User: How does a binder grip a surface where a few greasy side chains and exposed strand backbone lie among many charges, most of them acidic? My target is a DUF3037 domain-containing protein from Bacteroidota, and my binder is a nanobody.

Target sequence: MQEKNLYEYAIIRLLPNVEREEFLNVGLILFCKHKKFIKVAFEVDENRLKAFATIDVDFIKRNLLAFQQIANADKDAGLVATFDLPSRFRWLTAMRSSMIQTSRPHPGMCADLEKTFDRIYAQLVSQMEE

Starting nanobody: QVQLVESGGGLVQAGDSLTLSCAASGRTRRLRTFGWFRQHPGKEREFVASIWRSLPGTYYADSVKGRFTISRDDVKNMVYLQMNSLKPEDTAVYYCAASRGFSDRMKVEDVAYWGQGTQVTVSS

Here is the predicted structure of the unmutated complex.
């Protein structure tokens, strides 16, 4: 019998001009305390980003990488990366003044965290084109 | 559909280096992880290395860490495996693989597409 896991996810958003509150979904973060699970992925489609706004794509890539490194507790990613797993998730999903933000966390239950990550990513982040 | 075509295999001496290439074609936009597996004679396919389409995300089997490097060229739709310090134990058929999910390491059951394989033989 598979155990059900309480998880939270948030959509990672790019806001080229934070004051305008216009955003593009670019990634996903998913967290489960009990399984000590955190996963971050994002897609940087340069054509889509440049069509959305005049932006420095390399700068965006560096910021998305930093976001992922903090989530994964990379030792070179600064002070927040040294926080425990729930604290890293809460910090990352509470940011409101940078070009990289998230949606509010959304709770759910699942048997398989990896498959759930992939499903939510495909539904909410991936572009519809083939 | 998606086609994966490996190249670069061959016969080399222990200690040599070899680069494998995998050309991906077709509808590849939904493929999120690319990787390499290998199959020793009489054995099941085993994971060697994987790379996420989006940065960063490279993962290696313990037996190849430090010797092998996976990389990708998104423009050319190519995946590479640089194999250094080759050992006779590395002799196998190497398969390019792709999946739709994000995996730290790929599992055989999660692979959506396989290449046909390229032979690597390392003699002492």

Advisor: It has to cover nonpolar surface while finding partners for the polar groups it buries. Here CDR1 lies by the target's C-terminal tail, CDR2 meets a strand and a neighboring helix, and CDR3 sets F102 against target A41, F117 and Y121. Numbering is sequential along each chain, not an antibody scheme. All structures and binding effects here, however plausible, are computed rather than measured.

User: In CDR2, W52 rests on target K39, while L55 grazes target F42 and Q68. Would W52V with L55I be expected to raise or lower binding?

Advisor: Raise it, most likely, so this becomes the running best. V52 has no lasting contact, and I55 settles on target A41. The branched isoleucine may suit that small nonpolar spot, but either edit could be responsible.

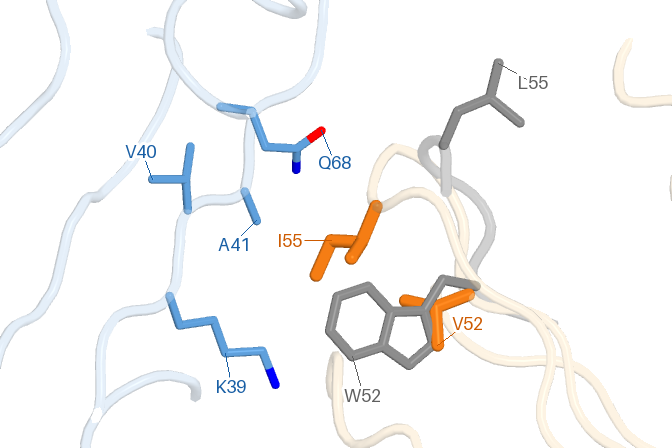
W52V and L55I, with the old binder laid onto the new pose, old side chains gray, new ones orange, and target K39, V40, A41 and Q68 blue. Here and below, any dashes link polar atoms that lie close in one sampled model; some don't hold up in repeat predictions, and the text doesn't count them.

User: In CDR3, F102 also hydrogen-bonds through its backbone to target K39 and D118, which S103 brushes. Judge F102N with S103H: does predicted binding drop?

Advisor: Yes, sharply, and no reliable pose emerges. Asparagine probably cannot replace the ring on the nonpolar patch, though S103H may contribute.

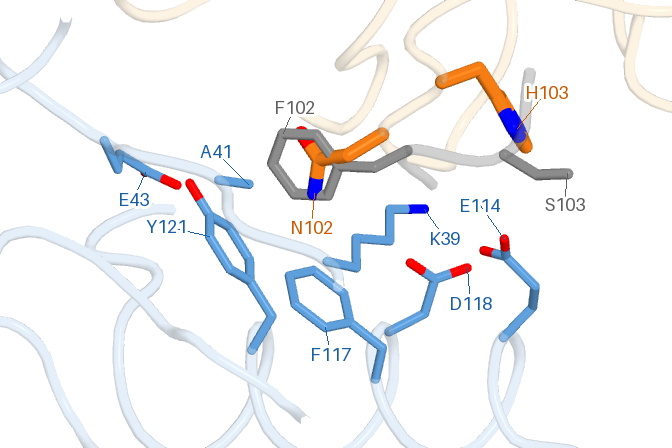
F102N and S103H near target K39, A41, F117, D118 and Y121.

User: R30 in CDR1 hydrogen-bonds to the backbone of target Q127, and G101 in CDR3 skims target D118. Evaluate R30S with G101P: better binder, worse or equivalent?

Advisor: A far worse binder by prediction, with no dependable placement. Proline may distort the backbone beside the binder's F102, but its effect is not separated from that of R30S.

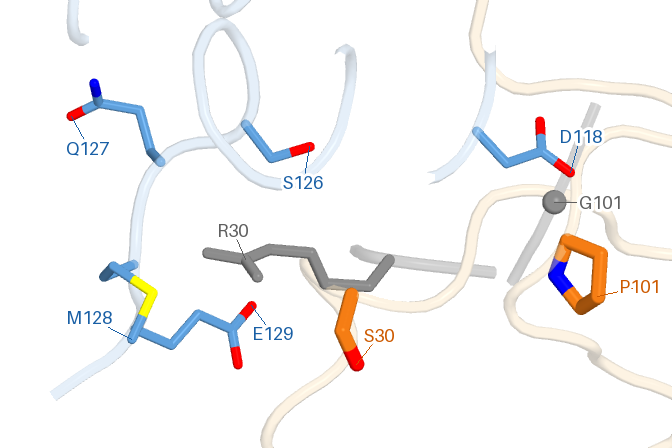
R30S and G101P with target D118 and S126 through E129.

User: L31 in CDR1 has no stable target contact. Should L31I raise or lower binding?

Advisor: Lower it, the prediction says. I31 makes no stable contact either, so the contacts leave this unexplained.

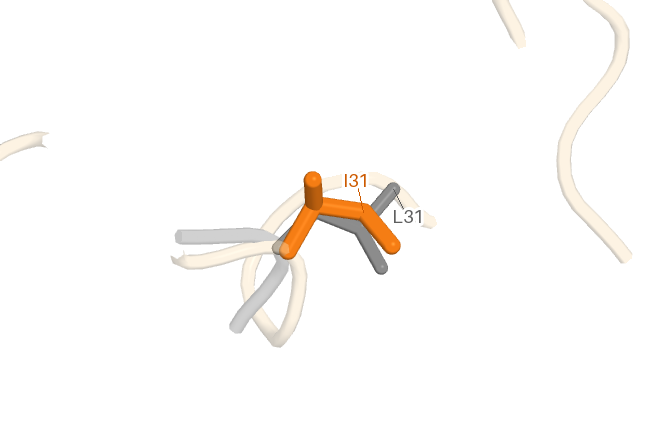
L31I, with no target residue close enough to draw.

User: Judge G101I, at the glycine that skims target D118: does binding drop?

Advisor: Yes, modelled binding falls steeply, and the pose is uncertain. A side chain may not fit here, or the loop may need glycine's backbone freedom.

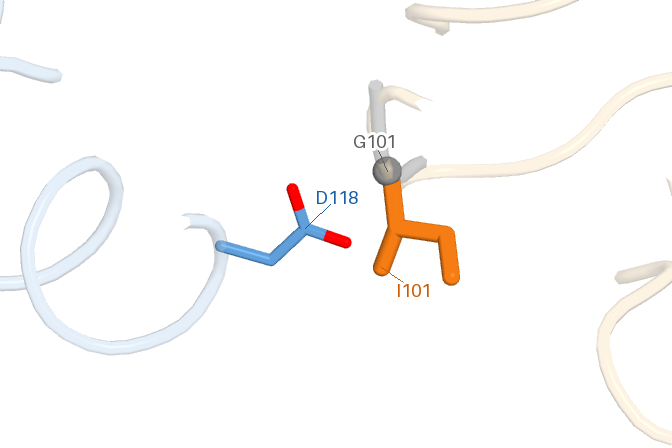
G101I laid onto the earlier pose, beside target D118.

User: Is G101Y, at that same spot by target D118, better, worse or equivalent?

Advisor: Far worse in the prediction, again without a trustworthy pose. Branched and aromatic replacements fare alike, suggesting that glycine's small size or flexibility matters.

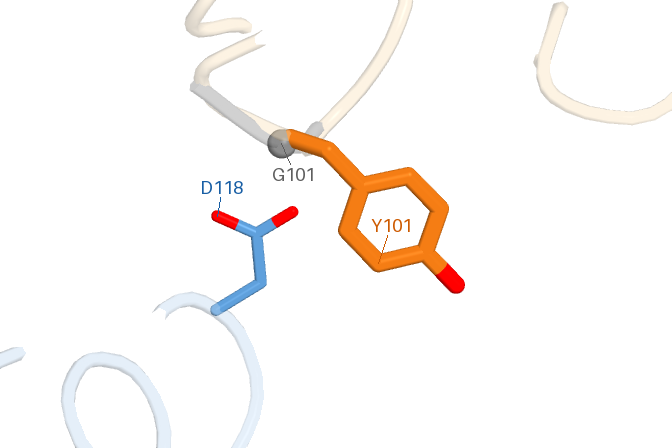
G101Y laid onto the earlier pose, beside target D118.

User: Binder R30 bonds to the backbone of target Q127, and binder V52 has no lasting contact. Would R30L with V52Y raise or lower predicted binding?

Advisor: Raise it, most likely, and both edits join the running best. L30 lightly meets target S126, M128 and E130, Y52 grazes target K39, and binder R32 now leans on target E43. That added packing may help, though neither edit can be singled out.

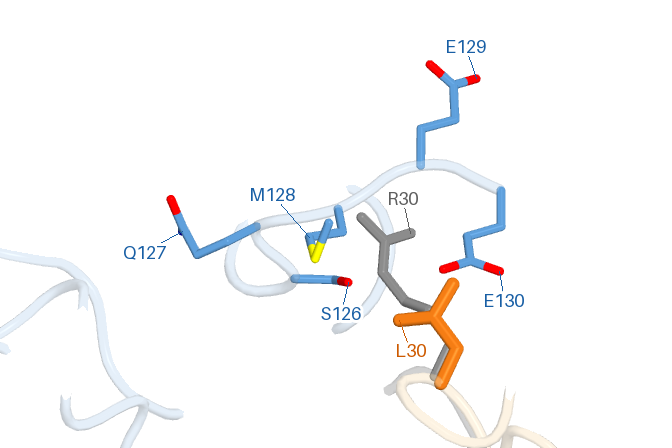
R30L beside target residues S126 through E130.

User: R27 in CDR1 brushes target E130, while binder F102 covers target A41, E43, F117 and Y121. Does binding drop with R27K and F102T?

Advisor: Yes, the predicted drop is large. The pose shifts: T102 lies against target V40 and A41 and hydrogen-bonds to target V40 and N72, K27 has no steady partner, and binder I55 moves from target A41 to L64. Losing the aromatic anchor is the likelier cause, though the edits came together.

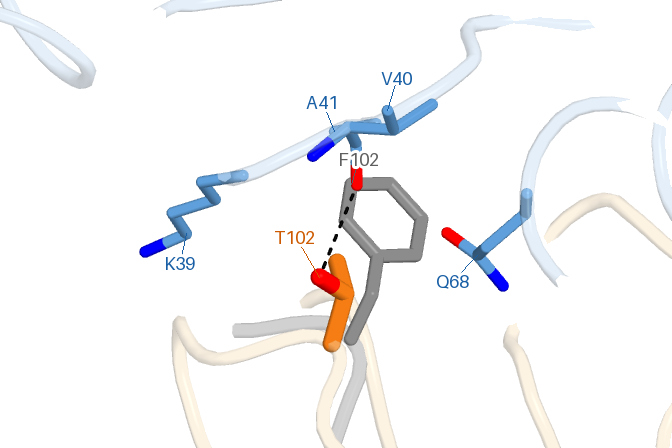
F102T, with the old binder laid onto the new pose, near target K39, V40, A41 and Q68.

User: Binder Y52 only grazes target K39. Evaluate Y52H: better, worse or equivalent?

Advisor: A better predicted binder, and the new running best. H52 holds no steady contact, but binder R32 and R53 gain salt bridges to target E130 and E43 respectively, and binder S54 bonds to the backbone of target F42. Histidine may help indirectly by letting these residues settle against the target.

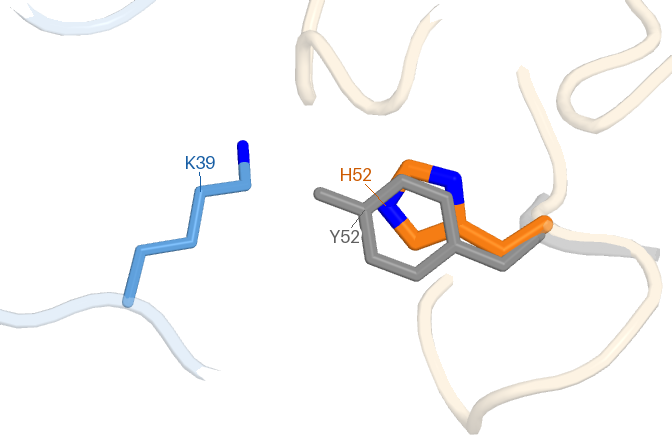
Y52H beside target K39.

User: Binder L30 now lies against target M128 and E130, and E109 in CDR3 skims target K115. Would L30R with E109D raise or lower binding?

Advisor: Neither; predicted binding is about unchanged, so the running best stays. R30 bonds to the backbone of target Q127 and rests on target E129, while D109 has no stable contact. Binder R32 loses its bridge to target E130, so gains and losses may cancel.

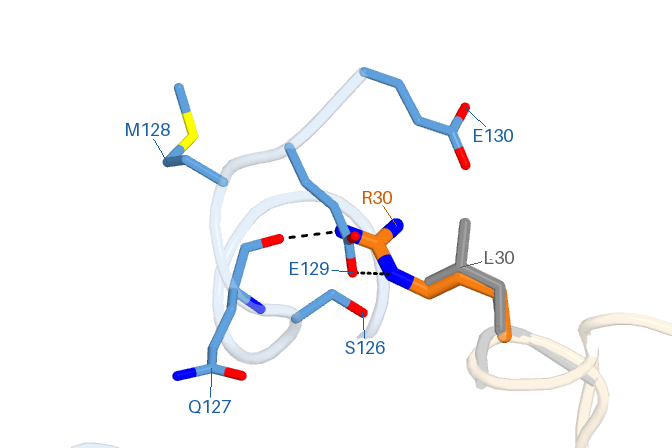
L30R with target residues S126 through E130.

User: S99 in CDR3 has no lasting target contact. Judge S99A: does binding drop?

Advisor: Yes, it is predicted to. A99 has no lasting contact either, and binder S54 loses its bond to target F42. The serine hydroxyl might support the loop's shape from within.

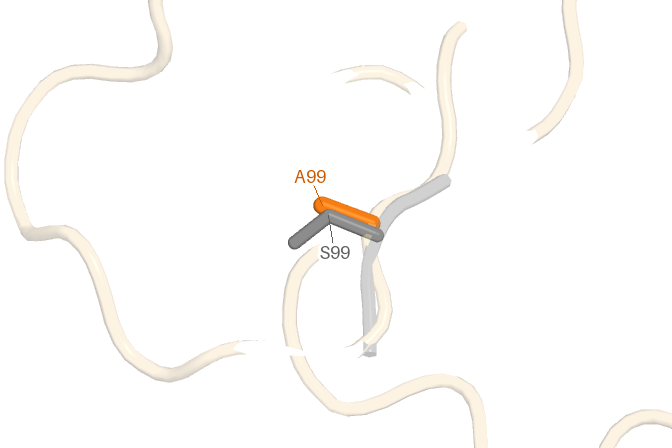
S99A, with no target residue within drawing range.

User: Binder L30 rests on target M128 and E130, and R105 in CDR3 has no steady target partner. Is L30R with R105F better, worse or equivalent?

Advisor: About equivalent as modelled, and not carried forward. R30 bonds to the backbone of target Q127, and F105 finds no steady partner. The bridges from binder R32 to target E130 and binder R53 to target E43 vanish, suggesting that neither is indispensable.

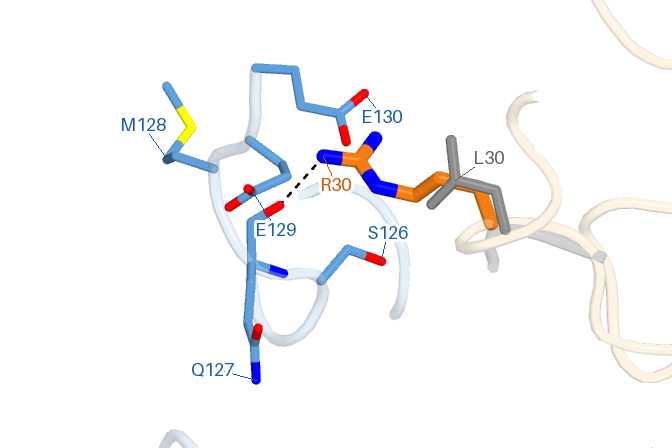
L30R alongside target S126, Q127, M128, E129 and E130.

User: Binder L30 sits on that same tail, and R100 in CDR3 brushes target E130. Would L30D with R100W raise or lower expected binding?

Advisor: Lower it, most likely. Neither new residue holds a contact, and binder R32 loses its bridge to target E130, although binder R29 gains one to target E129. Adding an acid and removing a base both plausibly suit this acidic tail poorly.

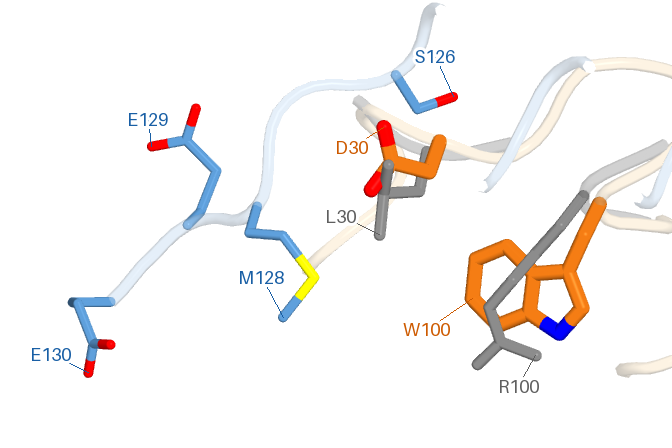
L30D and R100W near target S126, M128, E129 and E130.

User: Binder R27 grazes target M128, and binder F102 sits on target A41, F117 and Y121. Judge R27Y with F102H: does binding drop?

Advisor: Yes, computed binding plunges, leaving no convincing pose. Histidine is aromatic, but perhaps too small and polar for this patch. R27Y may share the blame.

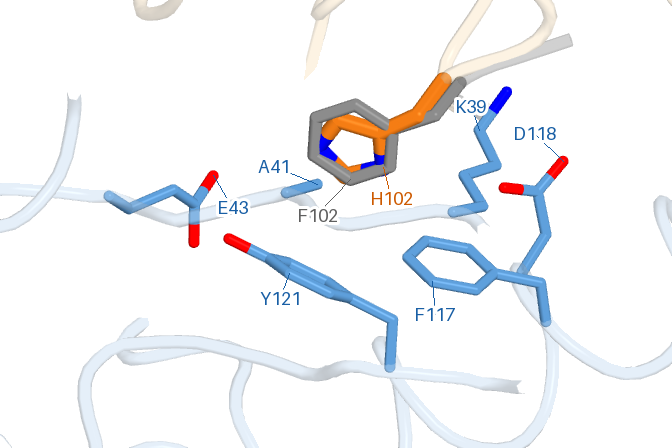
F102H among target K39, A41, E43, F117, D118 and Y121.

User: Evaluate L30R with S99A, replacing the leucine on target M128 and E130 and the serine that lacks a steady contact: better, worse or equivalent?

Advisor: Worse, by prediction. R30 only skims the tail, A99 stays out of steady contact, and binder R32 loses its bridge to target E130. S99A is the likelier cause, since it was unfavorable alone.

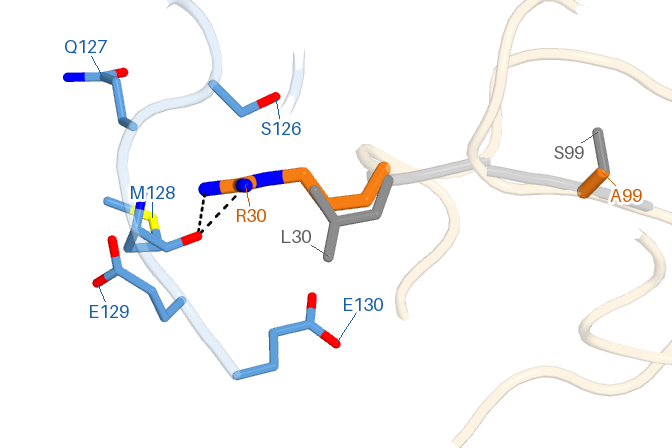
L30R and S99A with target residues S126 through E130.

User: Neither H52 nor S99 in the binder holds a target contact. Would H52Y with S99A be expected to raise or lower binding?

Advisor: Lower it, most likely. Y52 hydrogen-bonds to target K39 and binder P56 engages target Q68, but binder R32 and R53 lose their bridges to target E130 and E43. Both edits may cost something, as histidine and serine were each preferred in single-edit comparisons.

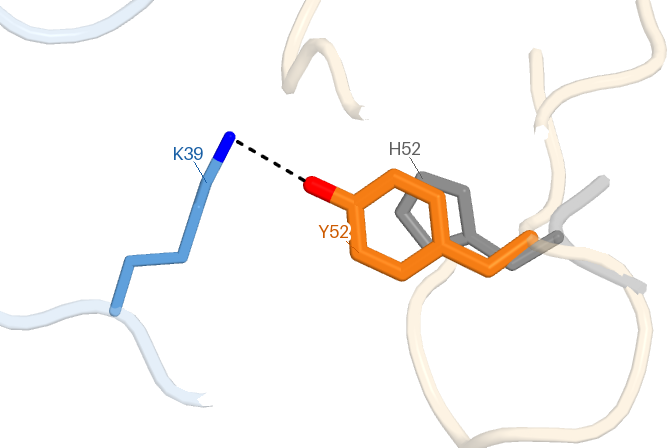
H52Y beside target K39.

User: Which design comes out best overall?

Advisor: The one carrying R30L, W52H and L55I relative to the start. It is predicted to bind far better than the starting nanobody, with moderate confidence in its modelled interface.

Final sequence: QVQLVESGGGLVQAGDSLTLSCAASGRTRLLRTFGWFRQHPGKEREFVASIHRSIPGTYYADSVKGRFTISRDDVKNMVYLQMNSLKPEDTAVYYCAASRGFSDRMKVEDVAYWGQGTQVTVSS

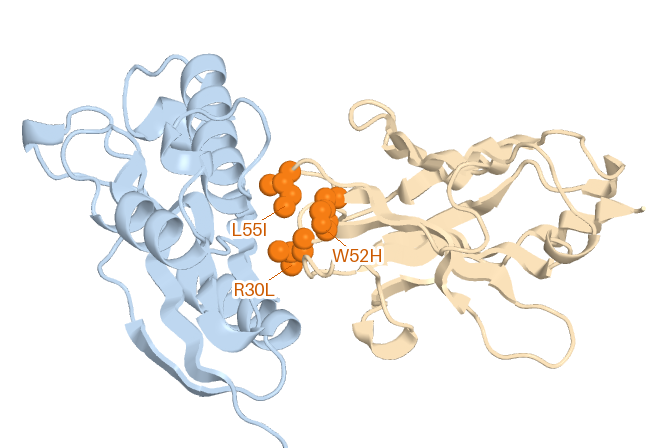
The whole final complex, with the target pale blue, the binder pale orange, and the side chains from R30L, W52H and L55I as orange spheres.

User: What does this target want from a binder?

Advisor: The predictions favor a nonpolar aromatic ring at binder position 102, lying on target A41, F117 and Y121, with its backbone bonded to target K39 and D118. They also favor keeping the binder's G101, S99 and L31, although these hardly touch the target.

In CDR2, the favored design sets nonpolar I55 on target A41 and F42 and P56 on target L65, while S54 bonds to the strand backbone. Histidine is preferred to tyrosine at binder position 52. Around this core, binder R29, R32 and R53 pair with the acids at target D45, E43 and E130, and binder D104 pairs with target K39. Binder position 30 appears to accept leucine or arginine.

The predictions argue against small or polar replacements for the binder's F102, bulk at its G101 and removal of its S99 hydroxyl, and, more tentatively, against making the binder more negative beside the target's acidic tail.